# Shaping a nanobody against a YjgF-like protein

The starting design is a 121-residue nanobody with no reliably modelled position on its target, a YjgF-like protein from leotiomyceta fungi. Nothing here is measured: all structures and outcomes are computed.

Target sequence: MLLRFTQSQAIKSPGHVWLSGQIPADAEGNLIKGSMTEQAQAIIKNTEAILLEAGSSLEYVVKVVVYVKDAKVMPEFAAVYDPAFPHKPARSMVEVSSLPAGVDIQVDFIAVTMSPNL

Starting nanobody: QVQLQESGGGLVQAGGSLRLSCAASGRFSGILRMGWYRQAPGKERELVATILAFGITKYADSVRGRFTIARDNAKNTVYLQMNSLNPEDTAVYYCNARLYDDDLRRFGDYWGQGTQVTVSS

This is the structural model for those sequences.
């Protein structure tokens, strides 16, 4: 089984997993263009899957950076995010002029692992 | 204090179906994982099924295709639909959840008291 340890989706280092920016996409890579709720759900679902493969989970996330095109979406994002991260990892939010593929939101995650990294 | 309450166990003939439920109550802020384990007399407790916060599921090989786990987030309840039951499924079924306990301010694992499932031949 693999990641994919050498893939750009995530990089493992001793005790940590560094995820590439997560955009709202389905499992096939197609963009989710629905509500901010649907987009946040897709981002966090994909993140959970990547973390699980890397020997981690949402509870081990320690840092989050949220990039949005319009900060007015943050309450809707938070309504999905807050129940998934009750331990309140360190989080920053940045409003930006553009994002890859023209998405409205991208999120960076850093987590710790229970397994050794390469 | 967090509690898990199972229901839905009982006696059923082989080939039948049962649906187990488990509701979490208490002061908690999120459920990372819920699931079912079972323990037959003289055997070790074994995983049956789990479901993660955003829907990733895992099943023991012995139940794959016959059992379905589902979660109602509004009710903090997990269900196990058990179809095509056979006598080897006889066991006490335990609900398990990993959740963020608001009183302890950390993630913890919680277990129900168990519900008996008996499948007669």

Numbering runs sequentially along each chain, without an antibody scheme. Every swap is in the binder, and each variant is built on and compared with the current lead, initially the starting design.

## The three binding loops

Is binding to the target enhanced by the F54→G variant?

Prediction: No, diminished. Glycine removes an aromatic side chain from CDR2 and loosens the backbone. Neither version docks reliably, so no particular contact can be blamed.

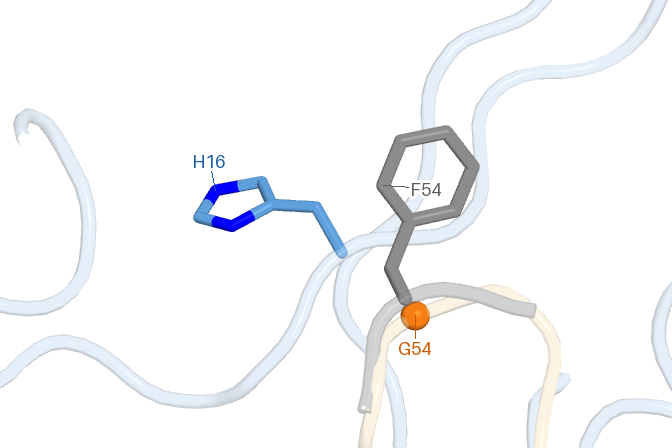
F54→G near target H16, with the old binder laid onto the new pose; old side chains are gray, new ones orange and target residues blue. Only one of the repeated predictions is pictured each time, with dashes for its possible hydrogen bonds; a bond that most other predictions lack is treated as absent in the text.

Does S29→R/F107→Q hurt binding?

Prediction: Yes, it hurts. CDR1 gains a positive charge and CDR3 trades a ring for a polar amide. Placement stays uncertain, and the two effects cannot be separated.

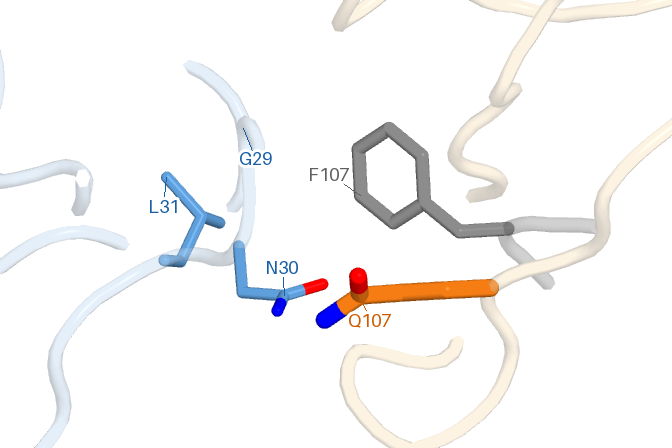
F107→Q near target G29, N30 and L31, old binder overlaid on the new pose.

Should I worry that Y100→D/F107→I might wreck binding?

Prediction: Yes, binding is expected to worsen. CDR3 gives up two aromatic rings for an acid and a branched hydrocarbon. That may cost packing surface, but there is no dependable pose to check.

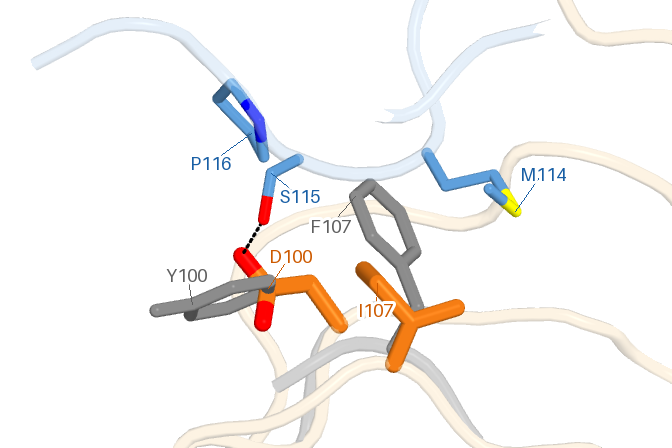
Y100→D/F107→I near target M114, S115 and P116, old binder overlaid on the new pose.

Would G30→L hurt how this binder sticks to the target?

Prediction: Yes, it would. Leucine adds bulk to CDR1 and restricts a backbone that glycine leaves flexible. The binder still finds no clear site.

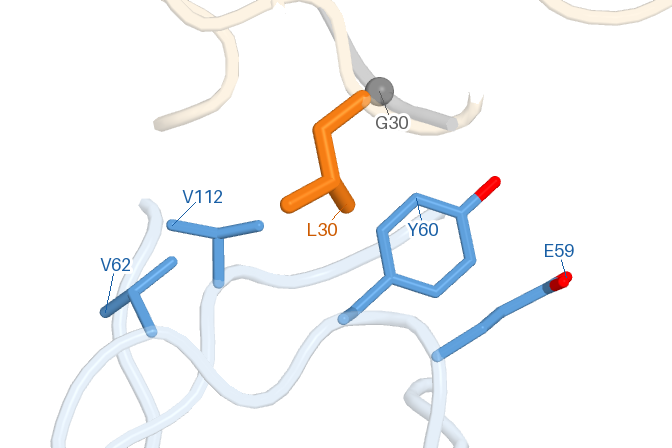
G30→L near target E59, Y60, V62 and V112, old binder overlaid on the new pose.

Is G30→F/Y100→T a stronger or weaker binder than the current lead?

Prediction: Weaker. CDR1 gains a ring while CDR3 loses one. With the interface undefined, contacts cannot tell which swap matters.

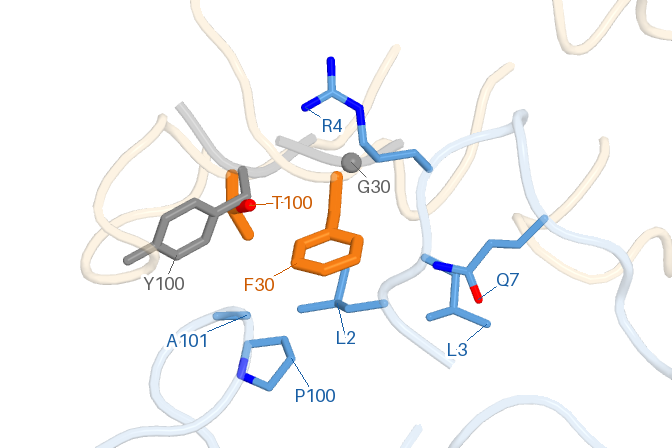
G30→F/Y100→T near target L2, L3, R4 and Q7, old binder overlaid on the new pose.

Which tag fits L52→I: better, worse or tie?

Prediction: Worse. This CDR2 swap keeps size and hydrophobicity but moves the branch closer to the backbone. No trustworthy contacts explain the loss.

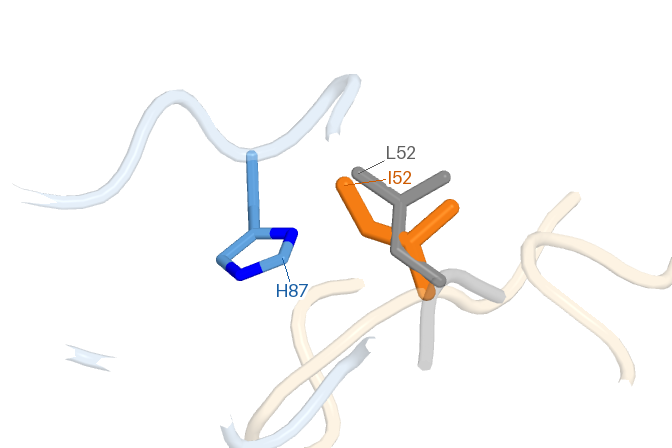
L52→I near target H87, old binder overlaid on the new pose.

## CDR2 and its neighbouring loops

Is binding enhanced by F54→L/R98→K?

Prediction: No, diminished. Both swaps are conservative, keeping CDR2 hydrophobic and CDR3 positive at these positions, and the binder remains unplaced.

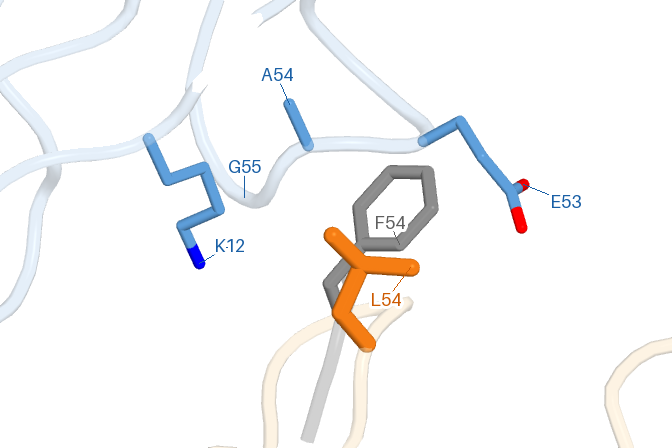
F54→L near target K12, E53, A54 and G55, old binder overlaid on the new pose.

Does G30→K hurt binding?

Prediction: Yes, it hurts. A long, positive side chain in CDR1 brings no settled pose. Leucine also loses here, so the loop may prefer glycine's flexibility.

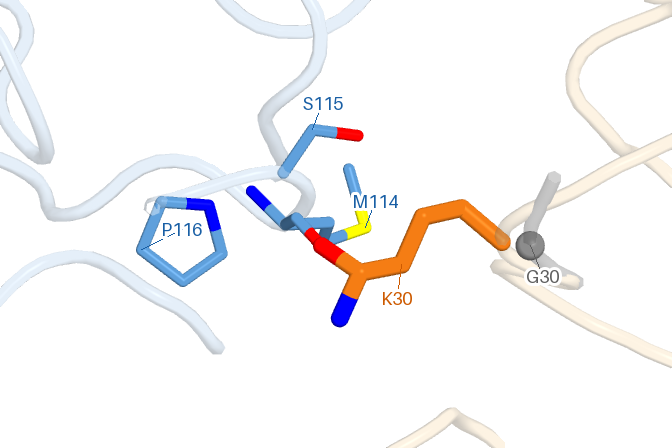
G30→K near target M114, S115 and P116, old binder overlaid on the new pose.

Is there reason to fear for binding with F54→L alone?

Prediction: Yes, it should worsen. Replacing the CDR2 ring with a smaller hydrophobic group is unfavorable even without R98→K, and docking stays unresolved.

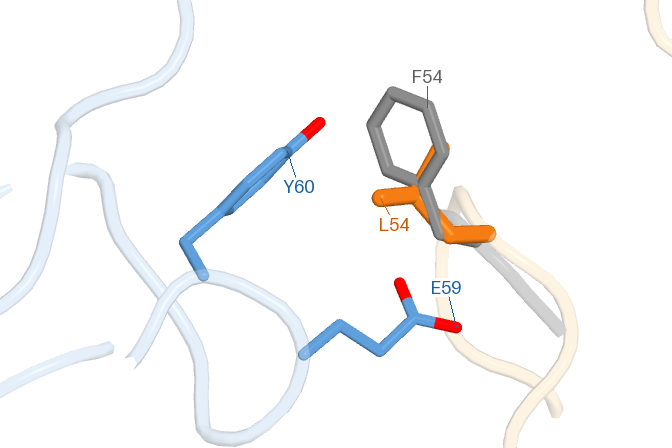
F54→L near target E59 and Y60, old binder overlaid on the new pose.

Would F54→D hurt the binder's grip?

Prediction: Yes, it is expected to. A short acid replaces the large nonpolar ring, and no credible interface appears to explain the result.

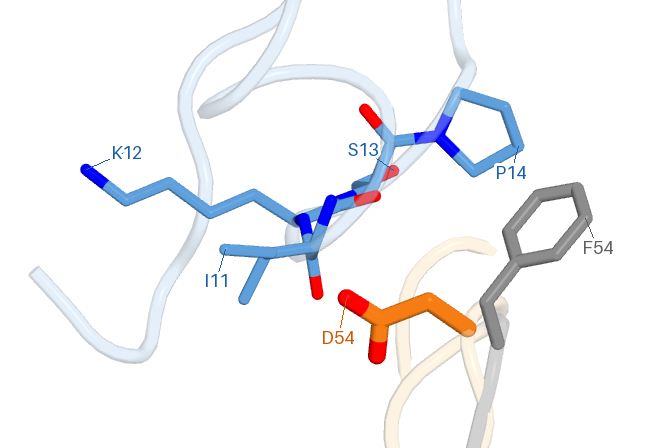
F54→D near target I11, K12, S13 and P14, old binder overlaid on the new pose.

Is L32→D/F54→L stronger or weaker than the current lead?

Prediction: Weaker. The pair puts a negative charge in CDR1, again without a reliable pose. F54→L already loses alone, so this says little about aspartate at binder position 32.

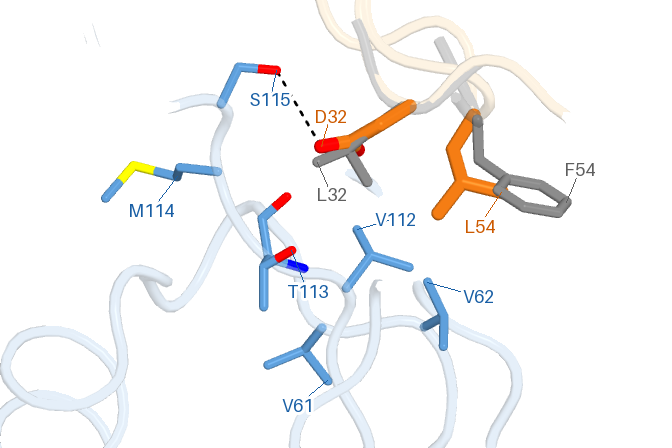
L32→D/F54→L near target V61, V62 and V112 to S115, old binder overlaid on the new pose.

Does A53→R count as better, worse or a tie?

Prediction: Better, by a wide margin. With alanine in this CDR2 position the binder has no defined site. With arginine it settles, and R53 lies against target P83 and A84. The long hydrocarbon stem plausibly reaches nonpolar surface that alanine cannot, while the charged tip can stay hydrated.

Other contacts now become readable. Binder F54 rests on target Q41, I44, K45, V80 and A84, and binder L52 on target E48. Binder L32 meets target L58 and E59, and binder F107 meets target E59, P86 and H87. A53→R is carried forward as the current lead.

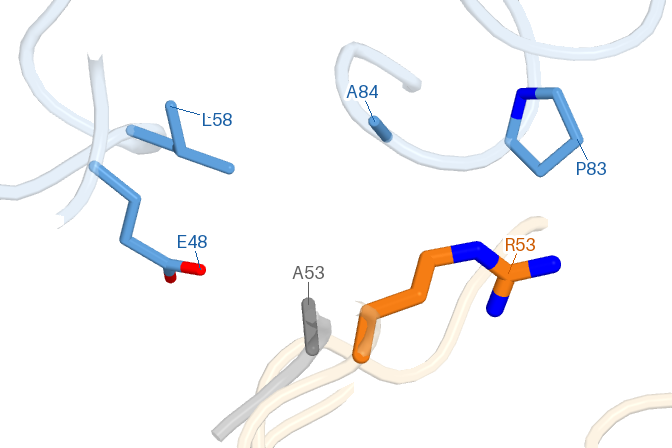
A53→R with target E48, L58, P83 and A84.

## The surface around target P83 and P86

Is binding enhanced by G30→D?

Prediction: No, greatly diminished. In the current lead, G30 of CDR1 only grazes target P83 and P86, and with aspartate the defined pose disappears. Prolines offer no partner for a negative charge. Since every replacement tried here loses, the likelier common cause is limited room or a need for glycine's backbone freedom.

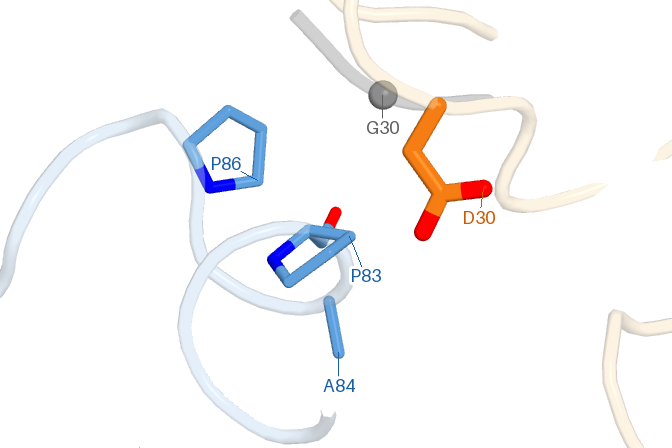
G30→D with target P83, A84 and P86.

Does F54→W hurt binding?

Prediction: Yes, badly. Binder F54 fits against target I44, V80 and A84, alongside Q41 and K45. With tryptophan the binder no longer docks convincingly. Its larger double ring may not fit that space.

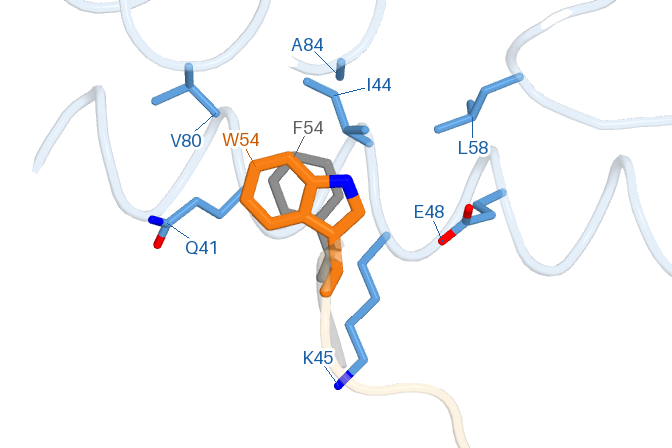
F54→W with target Q41, I44, K45, E48, L58, V80 and A84.

Should I be worried about R53→Y/F107→Y?

Prediction: Yes, binding is expected to worsen sharply. The binder loses its placement, including R53 on target P83 and A84, and F107 on target E59, P86 and H87. Removing the arginine that established the pose is the natural suspect, but the added hydroxyl in CDR3 could also contribute.

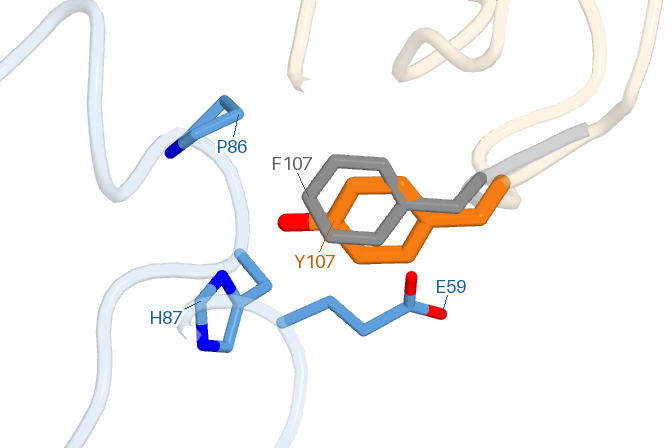
F107→Y with target E59, P86 and H87, the variant overlaid on the earlier design's pose.

## The helix carrying target E48

Would L52→N hurt how the binder holds on?

Prediction: Yes, severely. Binder L52 leans on target E48, and asparagine leaves no stable placement. Glutamate has a nonpolar stem that leucine can cover, which a shorter, polar amide probably does poorly. The earlier loss with isoleucine hints that shape matters too.

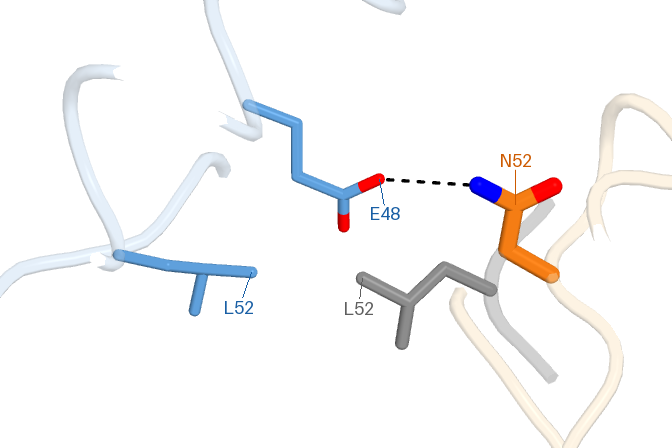
Binder L52→N with target E48 and the target's own L52.

Is L52→E/F54→M stronger or weaker than the current lead?

Prediction: Much weaker. The pose dissolves, taking with it binder L52's contact with target E48 and binder F54's patch around target I44. The new glutamate would sit beside E48, where like charges could repel, though this pair does not isolate that effect.

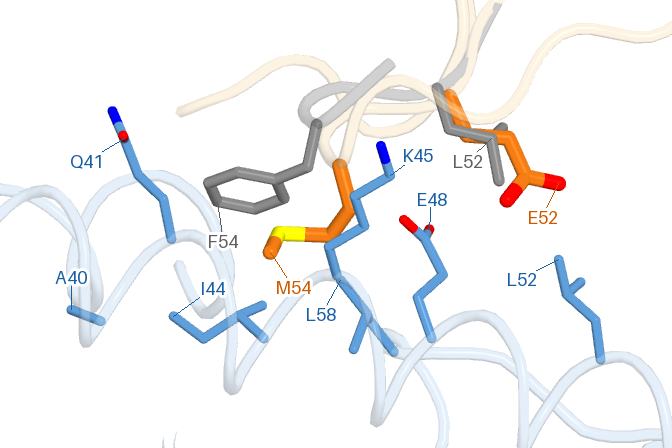
L52→E/F54→M with target Q41, I44, K45, E48 and L52, the variant overlaid on the earlier design's pose.

How does L32→S/F54→M rate: better, worse or tie?

Prediction: Better. In CDR1, L32 lies against target L58 and E59, whereas the smaller S32 only brushes E59. In CDR2, M54 keeps the contacts with target Q41, I44 and K45 and gives up V80 and A84. It adds packing and a backbone hydrogen bond with target E48, and binder R53 also gains a backbone hydrogen bond with E48.

Flexible methionine may let CDR2 settle closer to the helix, or serine may relieve crowding, so neither swap earns sole credit. Methionine is tolerated here, which points toward L52→E as the trouble in the previous variant. Both swaps are kept.

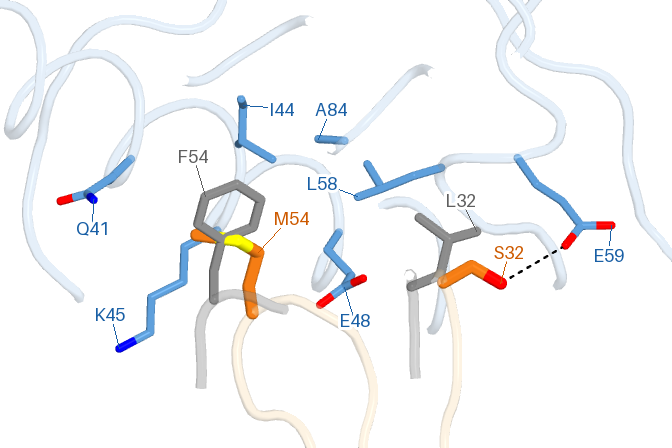
L32→S/F54→M with target Q41, I44, K45, E48, L58, E59 and A84.

## The assembled interface

The best design overall is L32→S/A53→R/F54→M. It is predicted to bind far better than the start, with moderate confidence in the modelled interface.

Final sequence: QVQLQESGGGLVQAGGSLRLSCAASGRFSGISRMGWYRQAPGKERELVATILRMGITKYADSVRGRFTIARDNAKNTVYLQMNSLNPEDTAVYYCNARLYDDDLRRFGDYWGQGTQVTVSS

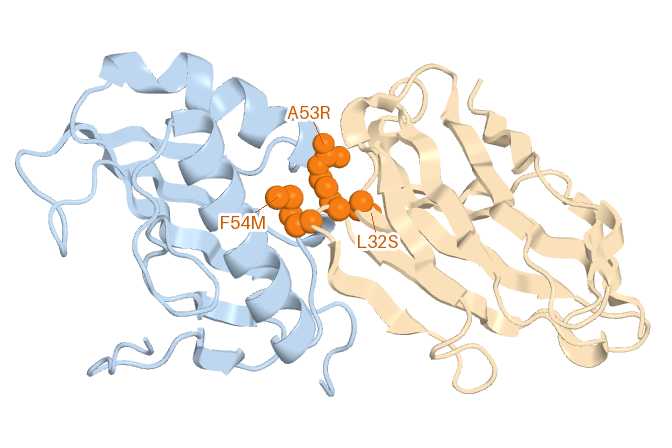
The whole final complex, with the target pale blue, the binder pale orange and side chains that differ from the start as orange spheres.

What does this target want from a binder?

The predictions favor CDR2 lying along the target's helical surface around E48. Binder position 53 wants arginine, which rests on target P83 and A84 and is the only swap that helps on its own. Position 54 suits a hydrophobic side chain against target Q41, I44 and K45, with methionine preferred when paired with serine at binder position 32. The binder's L52 covers the target's E48 and L52, and its I56 covers those two and A49.

CDR3 supplies a second patch. Binder R98 forms a salt bridge with target E59, while the binder's aromatic Y100 and F107 rest on target P86 and H87, with F107 also reaching E59. These three are never swapped alone, so their chemistry is supported mainly by the modelled contacts.

The predictions argue against replacing binder G30, putting polar or acidic side chains at binder position 52, enlarging position 54 to tryptophan, or giving up R53.